Client: I have a nanobody designed against a Campylobacter DNA repair protein, possibly just one domain of it.

Target: MNLKDFLQNNSLKTKEIKVDGIDEKITIKQLSMLEQYELMKNHKIEFKKDSDDTNEINIEAISNNSNFRTEVVLKGLVEPRLSKKEITQLNQTALAVISKIADEILTFSVEVPKQESKGD

Starting nanobody: QVQLQESGGGLVQAGGSLRLSCAASAANRIILIMGWYRQAPGKERAAAAAATFGGITYAADSVKGRFTISRDNAKNTVYLQMNSLKPEDTAVYYCAAISARNISKVYWGQGTQVTVSS

Computed backbone of the complex, before any changes:
Amino acid sequence: MNLKDFLQNNSLKTKEIKVDGIDEKITIKQLSMLEQYELMKNHKIEFKKDSDDTNEINIEAISNNSNFRTEVVLKGLVEPRLSKKEITQLNQTALAVISKIADEILTFSVEVPKQESKGD
Amino acid sequence: QVQLQESGGGLVQAGGSLRLSCAASAANRIILIMGWYRQAPGKERAAAAAATFGGITYAADSVKGRFTISRDNAKNTVYLQMNSLKPEDTAVYYCAAISARNISKVYWGQGTQVTVSS
Repeated sequence: MNLKDFLQNNSLKTKEIKVDGIDEKITIKQLSMLEQYELMKNHKIEFKKDSDDTNEINIEAISNNSNFRTEVVLKGLVEPRLSKKEITQLNQTALAVISKIADEILTFSVEVPKQESKGD
Repeated sequence: QVQLQESGGGLVQAGGSLRLSCAASAANRIILIMGWYRQAPGKERAAAAAATFGGITYAADSVKGRFTISRDNAKNTVYLQMNSLKPEDTAVYYCAAISARNISKVYWGQGTQVTVSS
């Protein structure tokens, strides 16, 4: 196997998913290591010094979670293309779909190869 | 809700090794970062090591080269291999995690005691 074939075989993958209520297939991709780093850094997803046993909902927490999911989709949605502005203008029903797409992208980005010999 | 279950703490002589494990009981949730804090007697809880869901690792300067963090995403489990242990590593080690569902919430384990004798 030459280097080009090796790199091509080990490139980030895409896949089509179906989302309830959406007739067309949606194409997502795996996030690169750089994109994952950027997500963590941009949204300060890090272990913090202060105790965080609180479950209080506040405006900052809601906005931070929404911004995170938006960025996941902006990085990992291949087709259809959506802009940040388009996503921020969506109602609650559409935002739930966006959030589901974000979860699919995150799950796809950390999928491990299946075991050759499957146990349980 | 994410529950964290730690194991592997104990008493060990200086120069020895321990391996900590922490499993998250949220199989259908993406855990963005998992890792370990430690709190030595009389000190504030401080981050020791962490691994992102994509495998980027982070370690505090005080443990670099001695502690190795690894992560099994299929099991939502993080491991901390602690080598060349020193008395100053004596602390309660807390597993911590941030879920993709609420990135503002840190989940904590109960803690496991690590004691390094001279």

How does it sit?

Consultant: All structures and binding outcomes here are predictions, with no measurements behind them. Numbering is sequential along each chain, not by an antibody scheme.

The binder's Ile33, Tyr37, Ala50, Ala96 and Ile98 surround Phe47 on a target loop. Leu32 in CDR1 and Ile103 in CDR3 share the target's Ile45 and Phe68, while Ile30 in CDR1 and Phe53 in CDR2 lean on the helix carrying its Leu106. CDR3 also hydrogen-bonds to the target's Asn65 and Arg69.

Client: After Lys105→Asp in CDR3, how well does it bind?

Consultant: Probably less well. Lysine hydrogen-bonds to the backbone of target Asp53 and rests against Asn55. Aspartate keeps no steady contact, and the pose shifts. This acidic loop may repel another negative charge.

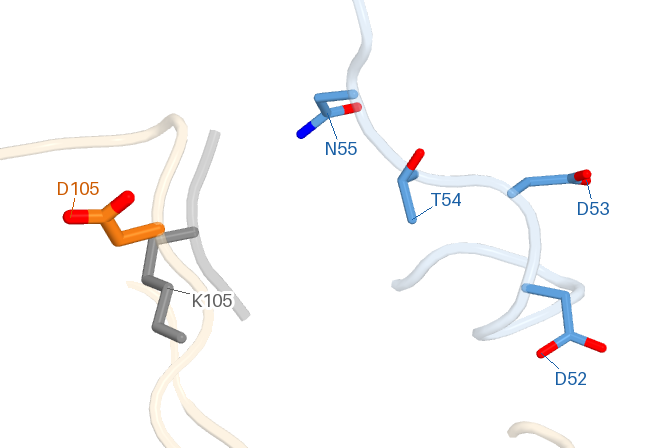
Lys105→Asp beside target Asp53 and Asn55, with the old side chain gray, the new one orange and target residues blue. In every panel, a dashed line is a polar contact in that particular model; a bond that most other predictions lack is treated as absent in the text.

Client: Is Lys105→Ala a favourable change?

Consultant: Yes, it is predicted to be, and this becomes the running best. Alanine only grazes target Asp52, so the lysine's hydrogen bond seems dispensable. Elsewhere, binder Ile33 gains target Glu46 and binder Phe53 loses target Met40. These contacts don't clearly explain the gain.

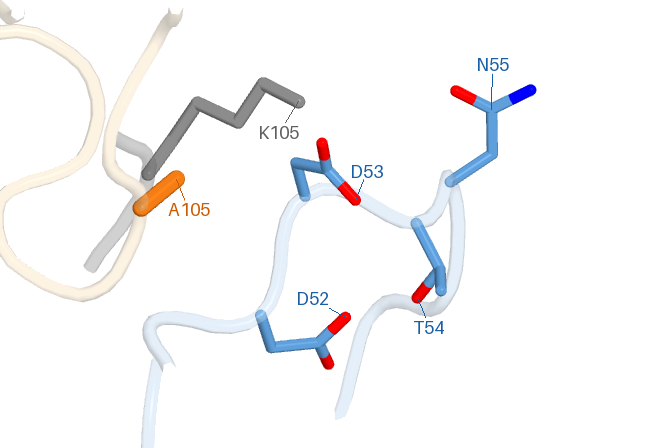
Lys105→Ala beside target Asp52, Asp53 and Asn55.

Client: Does Gly54→Gln in CDR2 tighten or loosen the modelled complex?

Consultant: It loosens it greatly. Glycine's backbone hydrogen-bonds to target Gln36, whereas the glutamine candidate has no reliable placement. The turn may need glycine's flexibility or small size.

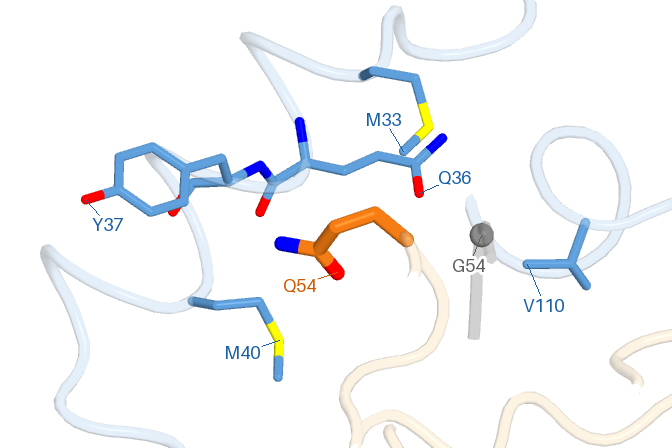
Gly54→Gln near target Gln36, Tyr37 and Met40.

Client: Will Leu32→Ile let the binder engage more strongly?

Consultant: No, less strongly, by prediction. Leucine nestles against target Ile45 and Phe68; isoleucine merely brushes them and Met40. Despite new contacts for binder Phe53, the hydrogen bond from binder Tyr37 to target Lys48 goes. Branching nearer the backbone probably fits this patch poorly.

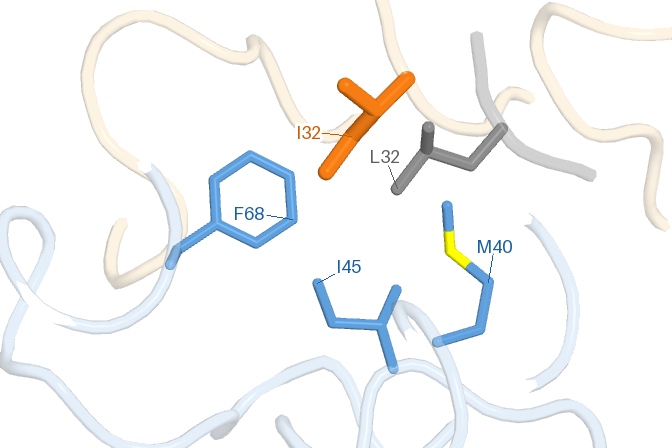
Leu32→Ile with target Met40, Ile45 and Phe68.

Client: How would you classify Ile30→Pro + Phe53→Leu?

Consultant: As affinity-enhancing in the model, so both substitutions join the running best. Proline keeps target Leu106 and adds Asp103, while leucine holds Leu106 and Val110 but releases Gln36. Binder Arg29 gains a hydrogen bond to target Ser99, though it nears the like-charged Arg69, and binder Arg101 gains a backbone hydrogen bond to that arginine. Neither substitution can be credited alone.

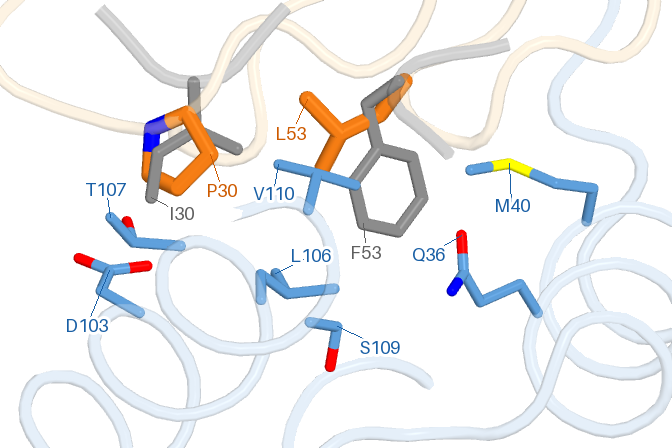
Ile30→Pro + Phe53→Leu with target Asp103, Leu106 and Val110.

Client: What's the effect of Pro30→His?

Consultant: Negative, and the predicted loss is large. Histidine keeps target Asp103 and hydrogen-bonds to Thr107, but leaves Leu106. The pose shifts, and binder Arg29 loses its hydrogen bond to target Ser99 and its salt bridge with Asp103. Proline's compact, rigid ring may help position that arginine.

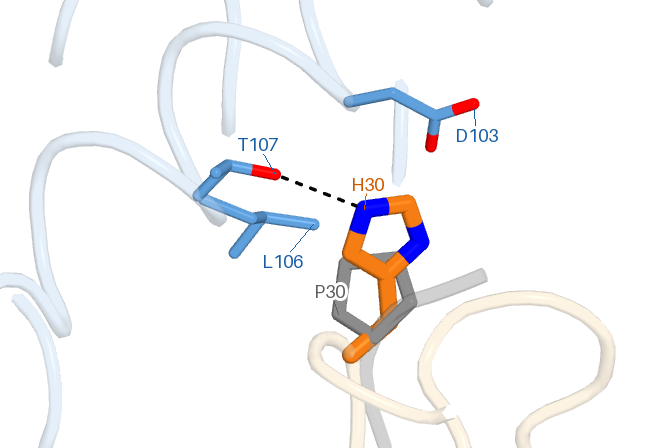
Pro30→His with target Asp103, Leu106 and Thr107.

Client: How well does it bind after Ile56→Leu in CDR2?

Consultant: Probably about as well, so the running best stands. Isoleucine touches the target's Met33 and Tyr37, leucine only the tyrosine. Binder Trp108 also loses a hydrogen bond to target Asp53. Neither lost contact seems essential.

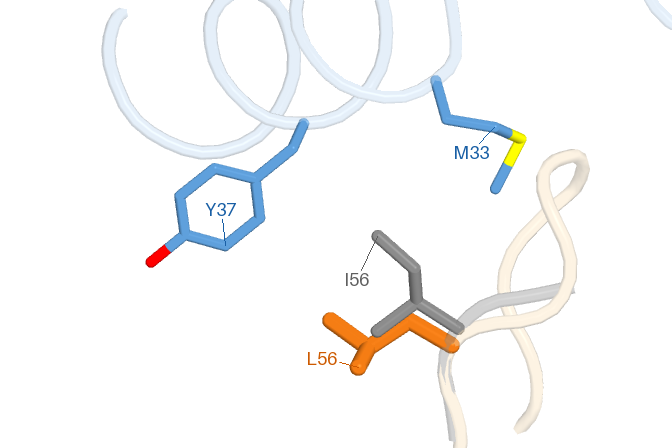
Ile56→Leu with target Met33 and Tyr37.

Client: Would Ser104→Asn in CDR3 be favourable?

Consultant: Yes, the prediction improves, making this the running best. Serine only skims target Ala61, Asn64 and Asn65. Asparagine lies against Ala61 and hydrogen-bonds to its backbone and to Asn64, probably because the longer amide reaches partners that serine cannot. Binder Ile33 and Thr52 also pick up target Met40.

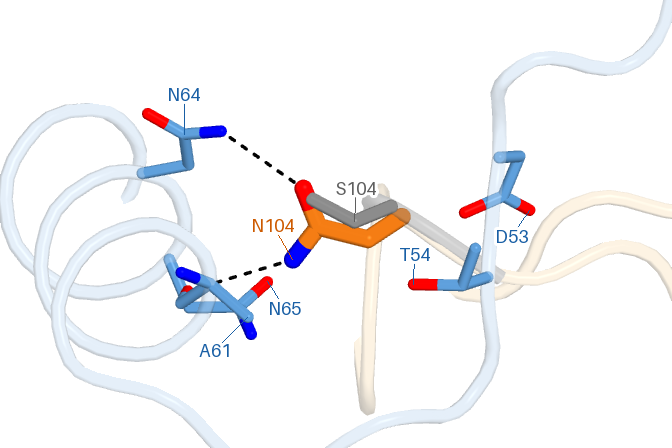
Ser104→Asn with target Ala61, Asn64 and Asn65.

Client: Does Ile103→Asn tighten or loosen the complex?

Consultant: It loosens the modelled complex severely. Isoleucine fits against target Ile45, Asn64 and Phe68, with a backbone hydrogen bond to Asn65. With asparagine, no trustworthy arrangement emerges. An amide is presumably costly to bury against that largely oily surface.

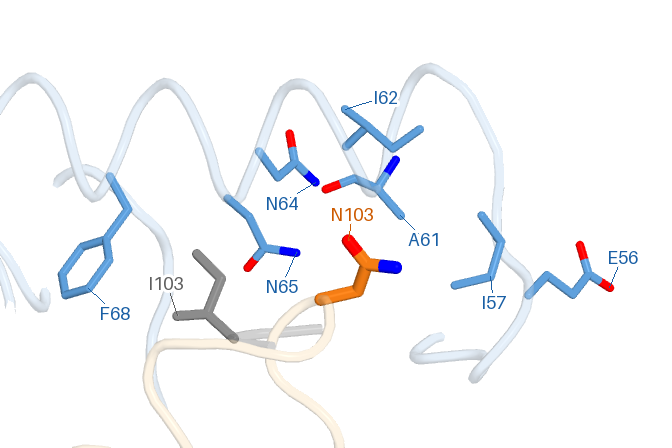
Ile103→Asn, laid onto the earlier design's pose, near target Asn64, Asn65 and Phe68.

Client: Will Arg29→Ile in CDR1 strengthen engagement?

Consultant: No, it is expected to be far weaker. Arginine hydrogen-bonds to target Ser99 and forms a salt bridge with Asp103; isoleucine finds no lasting partner. Binder Arg101 also loses its bond to target Arg69. Arg29's polar links apparently outweigh any repulsion from Arg69.

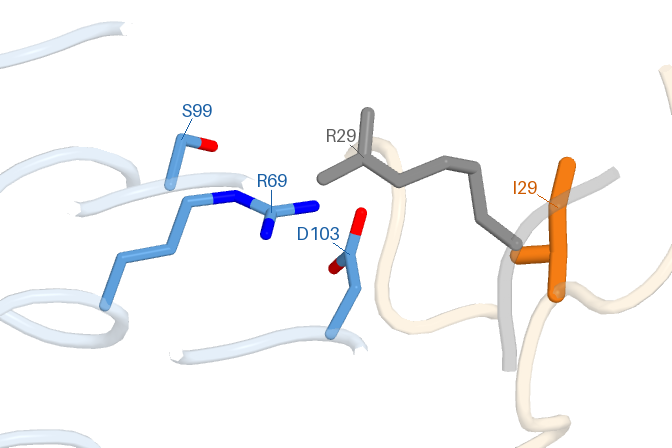
Arg29→Ile with target Arg69, Ser99 and Asp103.

Client: How would you class Gly35→Leu, at the end of CDR1?

Consultant: Strongly affinity-reducing, as computed. Glycine hardly meets target Phe47. Leucine presses against it, as does binder Tyr58, but binder Tyr37 loses that ring and Ile33 loses target Met40. Glycine probably leaves room that Phe47 needs, so filling it disturbs the fit.

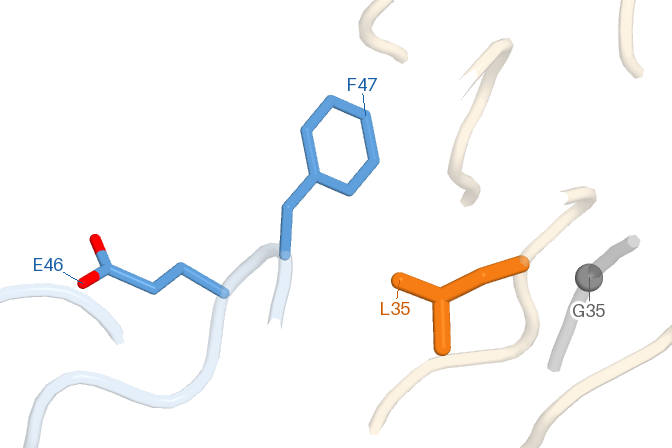
Gly35→Leu with target Glu46 and Phe47.

Client: What does Leu53→Glu do to binding?

Consultant: Negative, heavily so in the prediction. Leucine covers target Leu106 and Val110, while the glutamate candidate cannot be positioned with confidence. A charge is likely unwelcome on this nonpolar helix face.

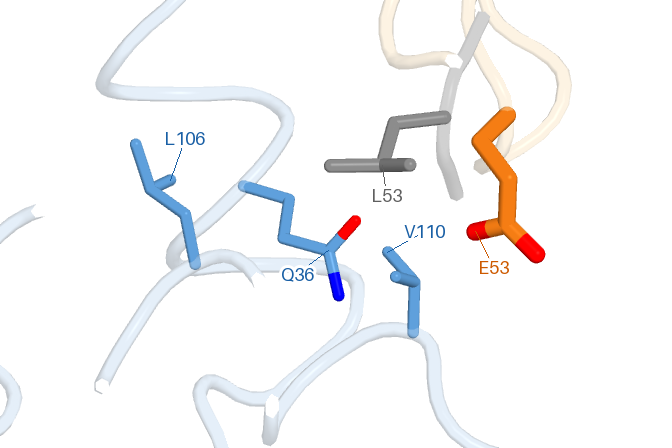
Leu53→Glu with target Gln36, Leu106 and Val110.

Client: After Gly35→Leu + Ala105→Gly, how well does it bind?

Consultant: Probably far less well. In the running best, Gly35 sits lightly by target Phe47 and Ala105 now rests on target Asn55; this candidate yields no dependable pose. Leu35 is very damaging alone, so Gly105's own effect is unclear.

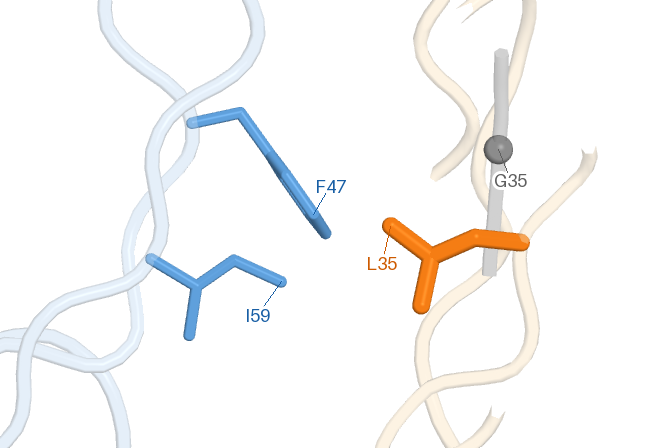
The Gly35→Leu substitution of this pair, with target Phe47 and Ile59.

Client: Is Arg29→Ala + Pro30→Leu favourable?

Consultant: No, it is predicted to be very unfavourable. Alanine keeps none of arginine's links to target Ser99 and Asp103. Leucine at 30 exchanges Asp103 for Val110 and retains Leu106, which binder Leu53 loses. Removing the arginine could be enough to explain this, but the effects aren't separated.

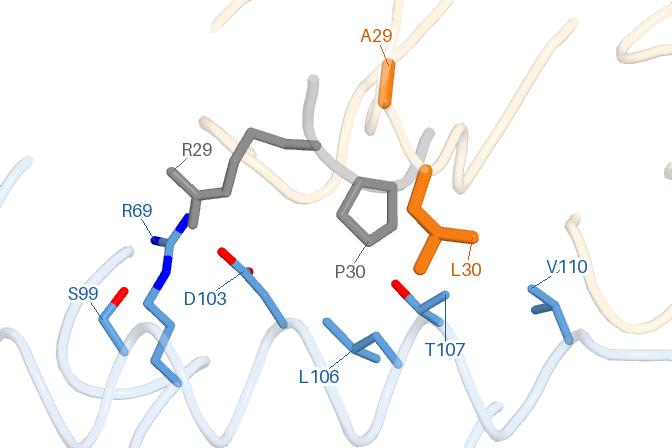
Arg29→Ala + Pro30→Leu with target Ser99, Asp103, Leu106 and Val110.

Client: Does Leu32→Asp tighten or loosen things?

Consultant: It loosens the computed complex sharply. Leucine lies among target Met40, Ile45 and Phe68, and with aspartate the binder has no convincing placement. Those side chains offer nothing to compensate a buried carboxylate, which is the likely problem.

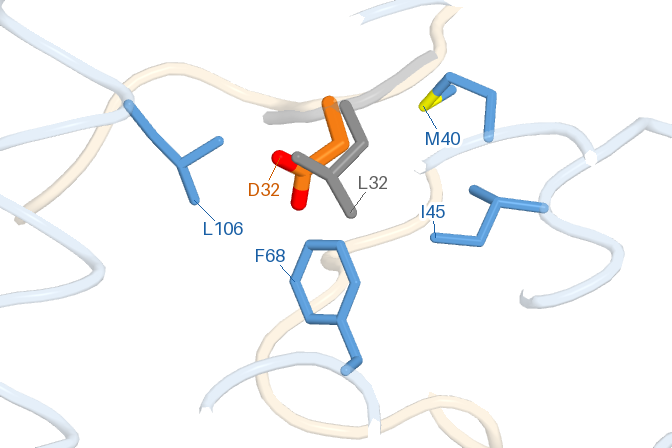
Leu32→Asp, laid onto the earlier design's pose, with target Met40, Ile45 and Phe68.

Client: Will Pro30→Leu + Asn104→Asp engage the target more strongly?

Consultant: No, much less strongly in the model. Leucine keeps proline's partners and adds target Thr107. Aspartate hydrogen-bonds to target Asn64 and Asn65 but loses the bond to Ala61's backbone, having no side-chain donor. Binder Arg29 also loses its bond to target Ser99 and its close fit against Asp103. Either substitution could be responsible.

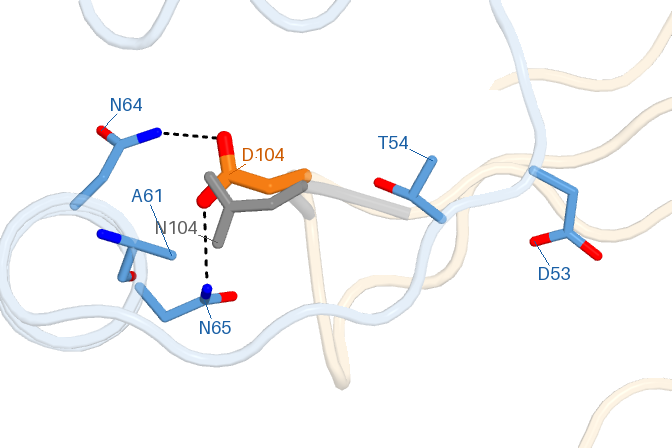
The Asn104→Asp substitution of this pair, with target Ala61, Asn64 and Asn65.

Client: Is Leu32→Trp affinity-enhancing, affinity-reducing or neutral?

Consultant: Affinity-reducing, by a wide predicted margin. Leucine's fit against target Met40, Ile45 and Phe68 gives way to an unresolved pose. Tryptophan is hydrophobic too, but probably too bulky here.

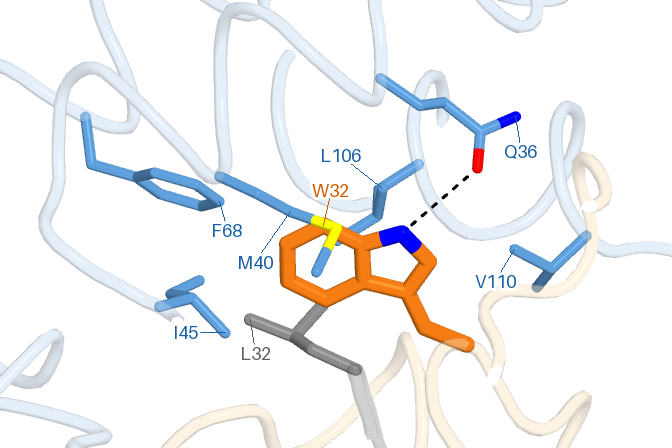
Leu32→Trp near target Met40, Ile45, Phe68 and Leu106.

Client: And the effect of Ile56→Val?

Consultant: Neutral, as predicted, so Ile56 stays. The shorter valine leaves the target's Tyr37 and scarcely reaches Met33. As with leucine, reduced contact here seems to cost little.

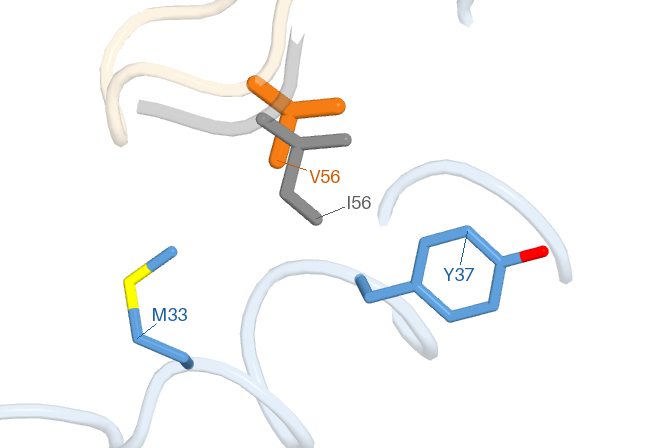
Ile56→Val with target Met33 and Tyr37.

Client: How well does it bind after Arg29→Asn + Leu32→Met?

Consultant: Probably far less well. Asparagine loses arginine's hold on target Ser99 and Asp103. Methionine keeps leucine's partners and adds target Leu106, and binder Arg101 forms a salt bridge with Asp103, without rescuing the candidate. Losing Arg29 is a plausible cause, though methionine isn't tested alone.

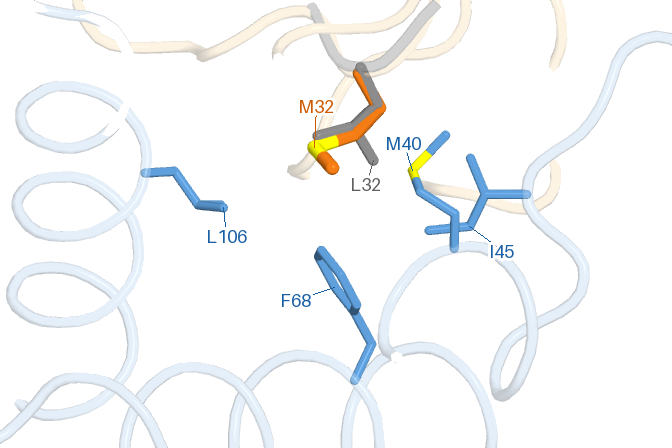
The Leu32→Met substitution of this pair, with target Met40, Ile45, Phe68 and Leu106.

Client: Which design is best overall?

Consultant: The one carrying Ile30→Pro + Phe53→Leu + Ser104→Asn + Lys105→Ala. It is predicted to bind far better than the start, with moderate confidence in its interface.

Final nanobody: QVQLQESGGGLVQAGGSLRLSCAASAANRPILIMGWYRQAPGKERAAAAAATLGGITYAADSVKGRFTISRDNAKNTVYLQMNSLKPEDTAVYYCAAISARNINAVYWGQGTQVTVSS

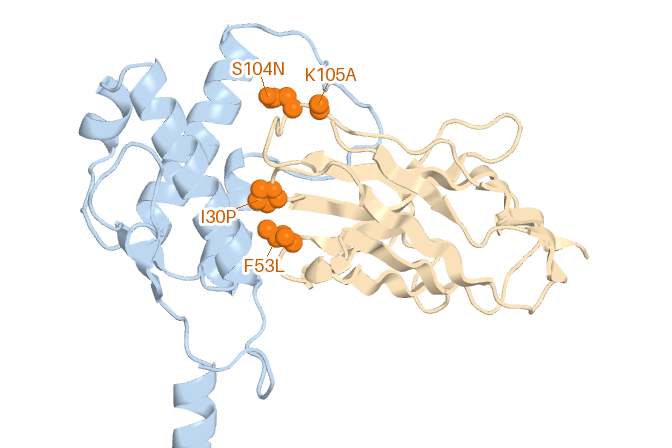
The whole final complex, target pale blue and binder pale orange, with side chains that differ from the start as orange spheres.

Client: So what does this target want from a binder?

Consultant: The predictions favour well-fitted nonpolar side chains at the centre. The target's Met40, Ile45 and Phe68 suit leucine at binder position 32, with isoleucine at 103 sharing the latter two. Target Phe47 sits among binder Ile33, Tyr37, Ala50, Ala96 and Ile98, with Gly35 apparently leaving it room. The Leu106 helix suits Pro30 and Leu53, which are supported as a pair.

Around that centre, they favour Arg29 for target Ser99 and Asp103, Asn104 for target Ala61 and Asn64, a small neutral alanine at 105, and glycine at 54. Position 56 accepts isoleucine, leucine or valine.

They argue against acidic residues at binder positions 32, 53 and 105, asparagine at 103, isoleucine or tryptophan at 32, histidine at 30, added bulk at 35 or 54, and giving up Arg29. A new contact is a poor bargain in these models when it disrupts the ones beside it.